User: The target is a bacterial cupin type-2 domain-containing protein: MELPKVNLKEVPVQHQKWGDGRYDRKRRHVSVALGNTREKRHPFDVEFTVIAPGHYNCPHHAHSRMSEFFIVVSGQGRVERNDDVFEIGPGDCFIQHSGTFHHILNTSETEELSFYIIADEVDGCELTINRP

The starting nanobody, numbered sequentially along its chain, is: QVQLQESGGGLVQAGGSLRLSCAASGTDIFINDTGWYRQAPGKEREFVAAIHHRGSELYADSVKGRFTISRDNAKNTVYLQMNSLKPEDTAVYYCAVILFFSDDDDENAYWGQGTQVTVSS

Co-folded model of the target and the binder:
């Protein structure tokens, strides 16, 4: 039985730190908490991600088939998207279409950067890492 | 705590197939990036394949088109289907929880104990 709702405070935190201090993020897998499984797949996957001050979310990469939609909740950051570079802050929305290389940095030395990520659920998607 | 247990290795003739399994406990594989690495005697461990928690796949060039990574959430298990096996694929195969898809194994959080695959000519 799927839950009607969850609050972020109820969703377990997955804390990941690596890359000799380059990456530090906390993730809440919202769709999993709402019952997204491979047997009962939702049409998209939602997570809430918090990036520590001065850190990247993850290495510069692209997905061959998956698209990701971002909604910034708090903090400030910088996004590299292919050849584009732009700043982000609360309320900003952007999409990483499939095949788009991207890199997200929390540009604050003191404040967390937080956002929702909404991704479509696709099979056979490949990931390409371009650089750290 | 997280534990990974590989199985399905063995001896197979060149051109044959094997399916490796990696059973996880202490974490859910469908919220983790997971992958396979291998180490032949006297060689450095090398990346084979990985699967992103949202399903994106990454393969080493040497195995692309022959190997397929997959997972079964109900069994909390990651698989490596190995087709068209060559003697060069002979190695101990390790399962790992990956913090991000990379051939740098210093970024992996947890490792299995390994399963031997031997491909005879």
């Amino acid at each position: 039985m799927e839950l009607p709702k969850v609050n972020l405070k109820e969703v377990p935190v997955q804390h990941q730190k690596w890359g000799d201090g380059r990456y530090d993020r906390k993730r809440r897998h919202v769709s999993v908490a709402l019952g997204n499984t491979r047997e009962k797949r939702h049409p998209f996957d939602v997570e809430f991600t918090v990036i520590a001050p001065g850190h990247y979310n993850c290495p510069h990469h692209a997905h061959s088939r998956m698209s990701e939609f971002f909604i910034v909740v708090s903090g400030q950051g910088r996004v590299e998207r292919n050849d584009d570079v732009f700043e982000i802050g609360p309320g900003d929305c952007f999409i990483q279409h499939s095949g788009t290389f991207h890199h997200i940095l929390n540009t604050s030395e003191t404040e967390e950067l937080s956002f929702y990520i909404i991704a479509d659920e696709v099979d056979g998607c490949e990931l390409t890492i371009n650089r750290p | 705590q997280v534990q990974l247990q590989e199985s399905g290795g063995g001896l197979v003739q060149a051109g044959g197939s094997l399916r490796l399994s990696c059973a996880a406990s202490g974490t859910d594989i469908f919220i983790n990036d997971t992958g396979w690495y291998r180490q032949a005697p006297g060689k450095e461990r090398e990346f084979v394949a990985a699967i992103h928690h949202r399903g994106s796949e990454l393969y080493a060039d040497s195995v692309k088109g022959r190997f397929t990574i997959s997972r079964d959430n109900a069994k909390n298990t990651v698989y490596l289907q190995m087709n068209s096996l060559k003697p060069e694929d002979t190695a101990v195969y390790y399962c790992a929880v990956i913090l991000f898809f990379s051939d740098d194994d210093d970024e992996n959080a947890y490792w299995g104990q390994g399963t031997q695959v031997t491909v005879s000519s």

Model: Every structure and outcome here is a computational prediction, not a measurement.

User: The first trial swaps binder glutamate 107 to phenylalanine. What happens?

Model: Glu107, in CDR3, hydrogen-bonds to target Trp18. The swap is a predicted loss, so the starting design remains the reference. No reliable pose emerges, possibly because phenylalanine lacks a polar group.

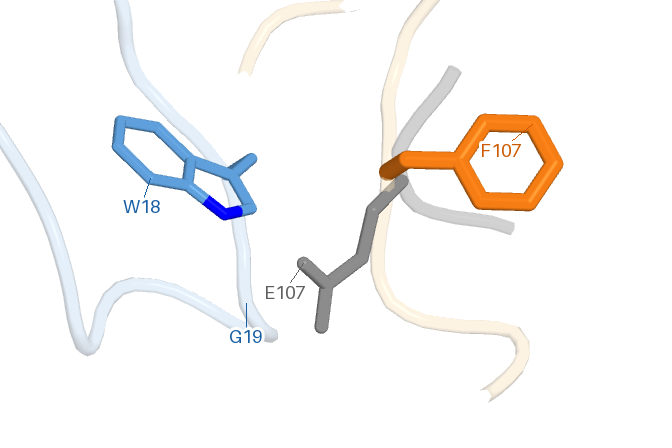
Glutamate 107 to phenylalanine, with the old side chain gray, the new one orange, and target Trp18 and Gly19 blue. These views use one predicted model apiece and draw its polar contacts as dashes; the discussion ignores those that don't recur across predictions.

User: What about serine 56 to arginine in CDR2?

Model: Ser56 hydrogen-bonds to target His63 and rests against Cys125 and Leu127. The modelled interaction gets much weaker. The binder cannot be placed with confidence; arginine may be too large here.

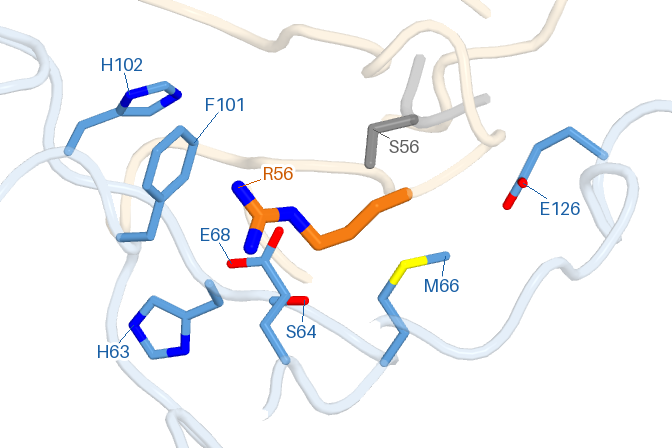
Serine 56 to arginine, near target His63, Met66, Glu68 and Glu126.

User: And leucine 58 to phenylalanine?

Model: This CDR2 leucine grazes target Leu127 and Ile129. The swap is predicted to be tolerated, leaving the reference unchanged. In a shifted pose, Phe58 meets target Gly124 and Cys125. New polar contacts form elsewhere while binder Ile31 leaves target His29, so the changes may cancel out.

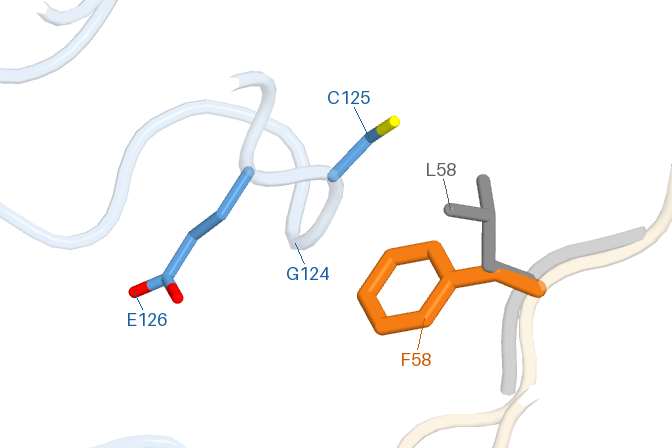
Leucine 58 to phenylalanine by target Gly124, Cys125 and Glu126, with the old binder overlaid on the new pose.

User: How does phenylalanine 101 to glutamate fare?

Model: The binder's Phe101, in CDR3, lies against target Ile129. The swap is predicted to be damaging. The pose is uncertain, but a charge probably suits this nonpolar surface poorly.

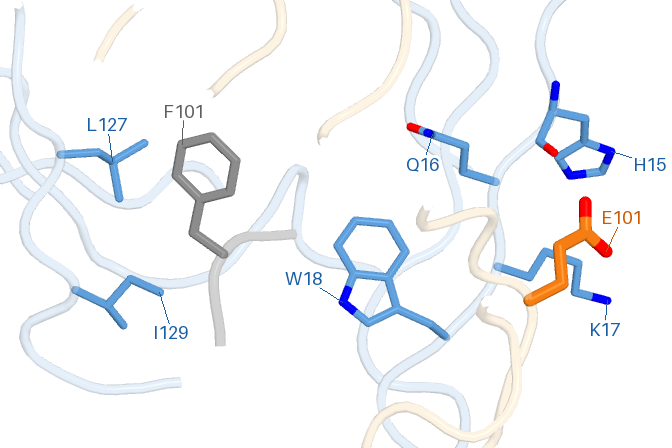
Phenylalanine 101 to glutamate, overlaid on the earlier pose, with target Trp18, Leu127 and Ile129.

User: What if serine 56 to threonine, leucine 58 to valine and leucine 99 to aspartate come together?

Model: Ser56 contacts target His63, Cys125 and Leu127, Leu58 brushes target Leu127 and Ile129, and CDR3's Leu99 leans on target Gln16 and Trp18. The result is a predicted loss. With no dependable pose and no swap isolated, the cause stays open.

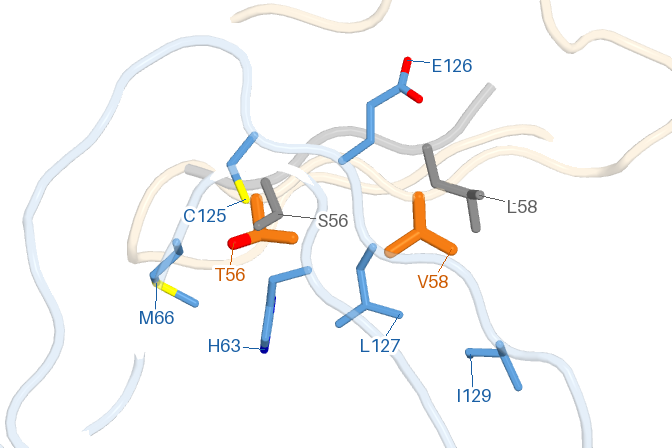
Serine 56 to threonine and leucine 58 to valine, near target His63, Cys125, Leu127 and Ile129.

User: And leucine 99 to glutamine?

Model: Leu99 sits against target Gln16 and Trp18. This is a predicted gain and becomes the reference. Gln99 keeps both contacts, and binder Asn108 gains a hydrogen bond to the backbone of target Lys17. A neutral amide may suit this partly polar patch while preserving the packing.

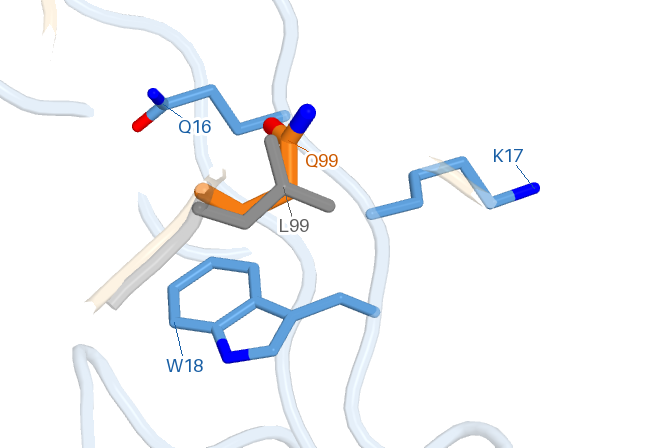
Leucine 99 to glutamine, with target Gln16, Lys17 and Trp18.

User: What does phenylalanine 101 to isoleucine do?

Model: In the current reference, binder Phe101 touches target Leu127. The modelled interaction gets much stronger, making this the new reference. Ile101 retains that contact, while binder Phe100 loses its own with Leu127. The smaller, branched side chain may fit better, though the contacts hardly explain so large a gain.

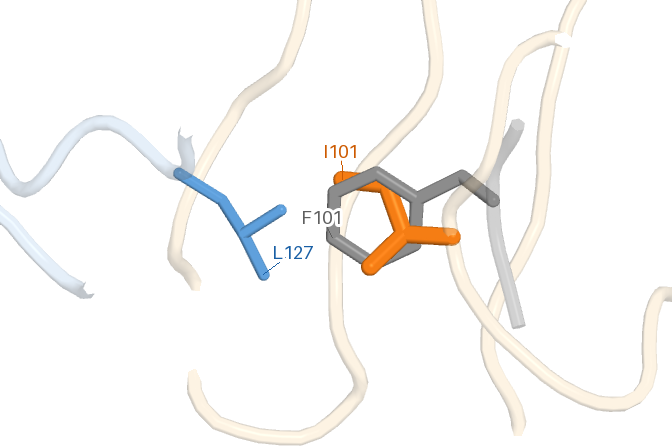
Phenylalanine 101 to isoleucine, beside target Leu127.

User: How about histidine 52 to asparagine, arginine 54 to serine and asparagine 108 to arginine together?

Model: In CDR2, His52 touches target His63, while Arg54 forms salt bridges with target Asp45, Glu47 and Glu68 and contacts Met66 and Ala119. CDR3's Asn108 bonds to the target's Lys17 backbone. The predicted loss is large, and no trustworthy pose remains. Removing arginine from that acidic cluster is a plausible cause, but the trial cannot separate the swaps.

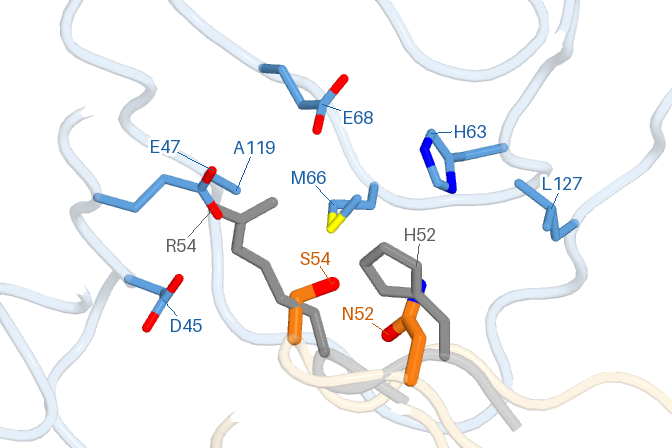
Arginine 54 to serine and histidine 52 to asparagine, with target Asp45, Glu47, His63 and Glu68.

User: And asparagine 32 to histidine in CDR1?

Model: Asn32 hydrogen-bonds to target Gln14. The modelled interaction gets weaker. His32 keeps the bond, while binder Gln99 loses a backbone hydrogen bond to target Arg25 and gains a bond to Gln16. The bulkier ring may nudge CDR3.

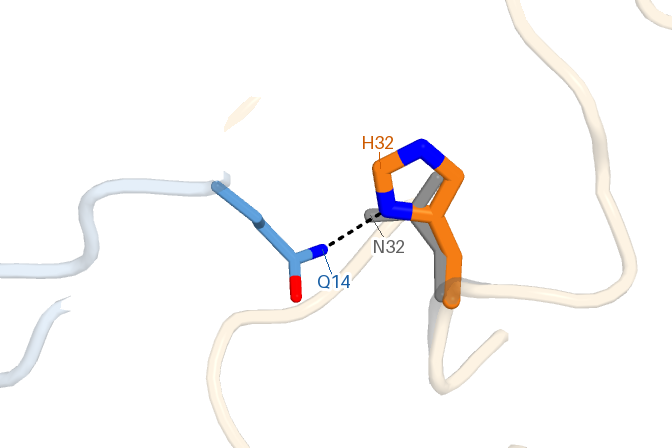
Asparagine 32 to histidine, beside target Gln14.

User: What comes of asparagine 108 to alanine?

Model: Asn108 hydrogen-bonds to the target's Lys17 backbone. Alanine is predicted to be damaging. It makes no lasting target contact, suggesting that the amide helps anchor CDR3.

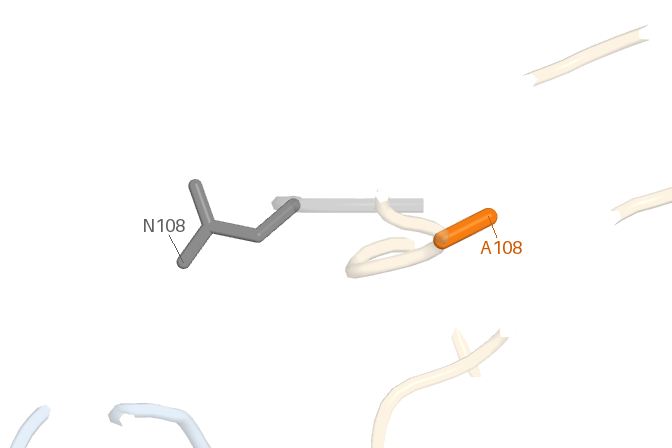
Asparagine 108 to alanine, with the old binder overlaid on the new pose and no target residue close enough to draw.

User: And glutamate 107 to aspartate?

Model: Glu107 now rests on target Trp18 and hydrogen-bonds to the backbone of Gly19 and Asp20. A large predicted loss follows. Asp107 keeps these contacts but lies near Asp20's negative charge. Despite new contacts elsewhere in CDR3, binder Asn108 trades its bond to target Lys17 for one to Trp18. Repulsion and rearrangement may both contribute in this reference.

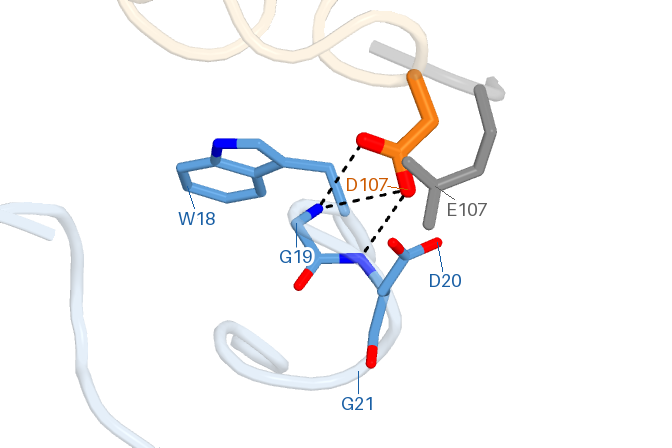
Glutamate 107 to aspartate, with target Trp18, Gly19, Asp20 and Gly21.

User: What about isoleucine 31 to proline?

Model: CDR1's Ile31 contacts target His29 and Val32, and its backbone hydrogen-bonds to Gln14. Proline is predicted to be very damaging. Of these contacts only His29 remains, and binder Phe30 and Gln99 lose contacts too. Proline's rigid ring and missing backbone NH probably disrupt the loop's fit.

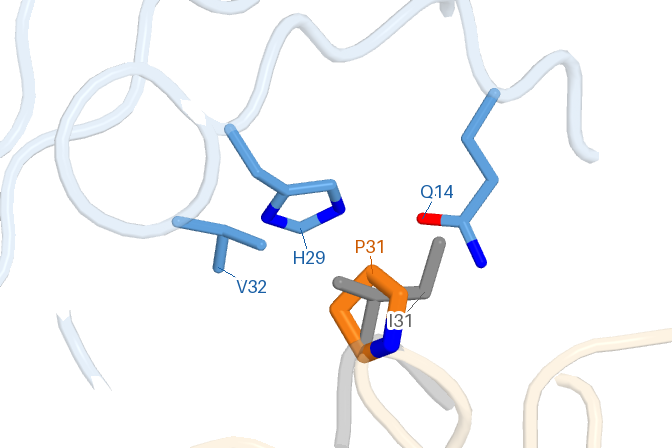
Isoleucine 31 to proline, with target Gln14, His29 and Val32.

User: How does isoleucine 101 to leucine compare?

Model: Ile101 presses against target Leu127. With leucine, the modelled interaction gets weaker. That contact survives, but binder Gln99 loses its bond to target Arg25, and binder Glu107 comes off target Trp18. Branching close to the backbone may help shape CDR3.

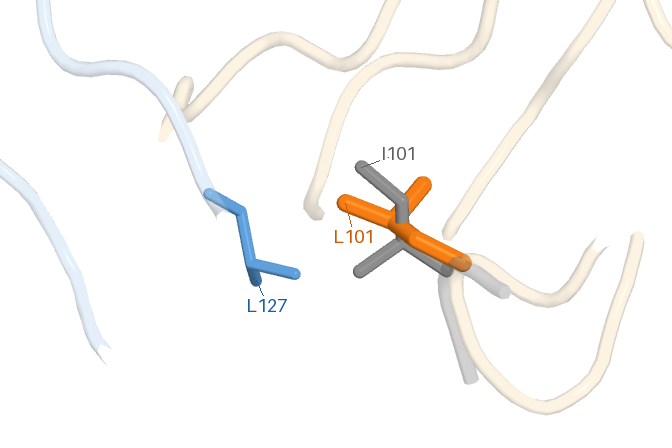
Isoleucine 101 to leucine, beside target Leu127.

User: And glycine 55 to asparagine in CDR2?

Model: Gly55 skims target Cys125. The prediction is essentially unchanged, and the reference stays. Asn55 only brushes target Arg38 and Cys125, probably too lightly to matter.

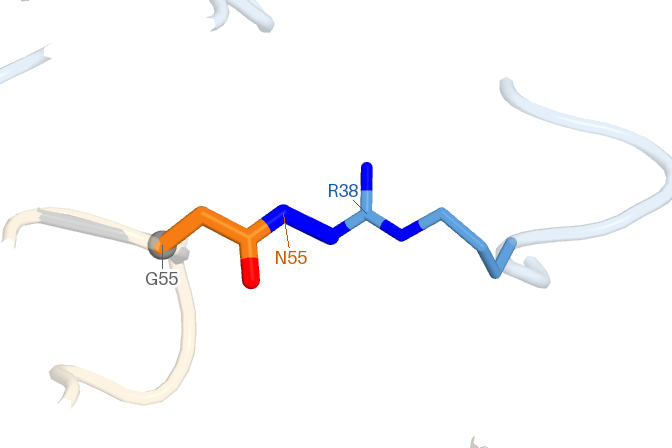
Glycine 55 to asparagine, near target Arg38.

User: What happens with glutamate 57 to aspartate?

Model: The backbone of CDR2's Glu57 hydrogen-bonds to that of target Cys125 and Leu127. This swap brings a large predicted loss. The pose shifts, and Asp57 instead forms a salt bridge with target Arg38. Other contacts appear, but binder His52, His53 and Arg54 lose target His63, Arg27 and Glu47, respectively. The backbone pairing probably keeps CDR2 aligned.

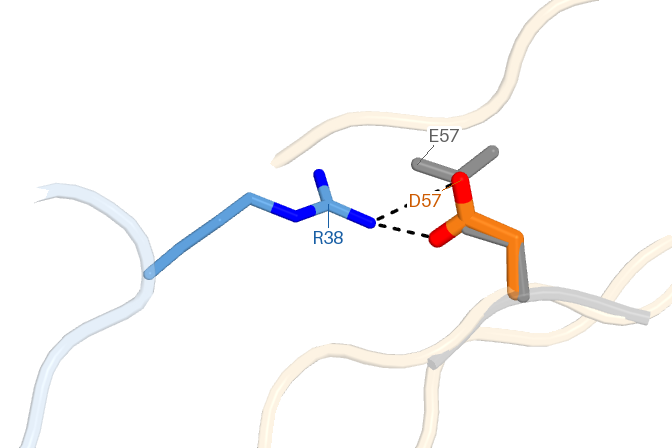
Glutamate 57 to aspartate by target Arg38, with the old binder overlaid on the new pose.

User: And glutamate 57 to threonine, aspartate 103 to proline and glutamate 107 to aspartate together?

Model: Glu57 pairs with the backbone of target Cys125 and Leu127, CDR3's Asp103 has no stable contact, and Glu107 engages target Trp18, Gly19 and Asp20. The combination is predicted to be advantageous and becomes the reference. Thr57 preserves the pairing, Pro103 grazes target Ile129, and binder Asp106 now meets target Trp18. Asp107 keeps glutamate's contacts but sits near target Asp20's like charge. Threonine may favor an extended backbone and proline may stiffen CDR3, offsetting an aspartate that is damaging alone, but no single swap can be credited.

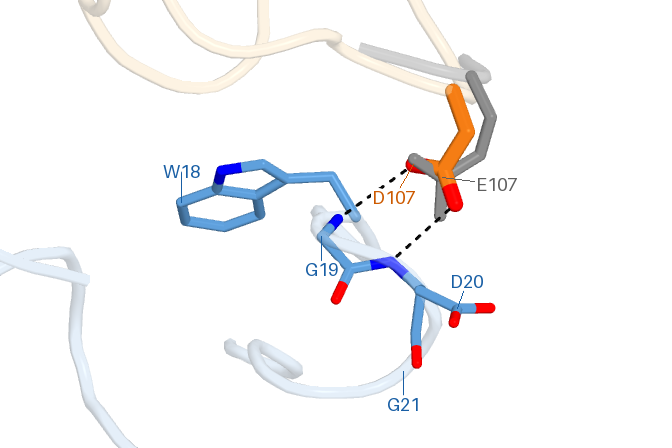
Glutamate 107 to aspartate, alongside target Trp18, Gly19, Asp20 and Gly21.

User: Which design is best overall?

Model: The current reference, a large predicted gain over the start, carries Thr57, Gln99, Ile101, Pro103 and Asp107: QVQLQESGGGLVQAGGSLRLSCAASGTDIFINDTGWYRQAPGKEREFVAAIHHRGSTLYADSVKGRFTISRDNAKNTVYLQMNSLKPEDTAVYYCAVIQFISPDDDDNAYWGQGTQVTVSS

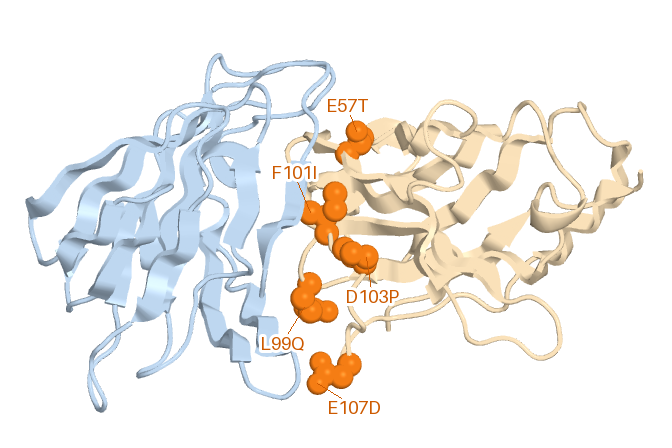
The whole final complex, with the target pale blue, the binder pale orange and side chains that differ from the start as orange spheres.

User: What does this target want from a binder?

Model: In CDR2, the predictions favor a small polar residue at 56 and a residue at 57 that preserves backbone pairing with target Cys125 and Leu127. Binder Arg54 complements the target's acidic cluster, with His52 and His53 meeting target His63 and Arg27, though none is swapped alone. In CDR1, they favor Ile31 against target His29 and Val32, and the compact Asn32 bonding to target Gln14.

In CDR3, they favor neutral Gln99 by target Gln16 and Trp18, hydrophobic Ile101 on target Leu127, and Asn108's amide at the target's Lys17 backbone. Binder Phe100, never varied, supplies broad aromatic packing. Position 107 prefers glutamate among single swaps, with aspartate carried forward only in combination.

The predictions argue against arginine at 56, aspartate at 57, proline at 31, histidine at 32, glutamate or leucine at 101, phenylalanine at 107 and alanine at 108.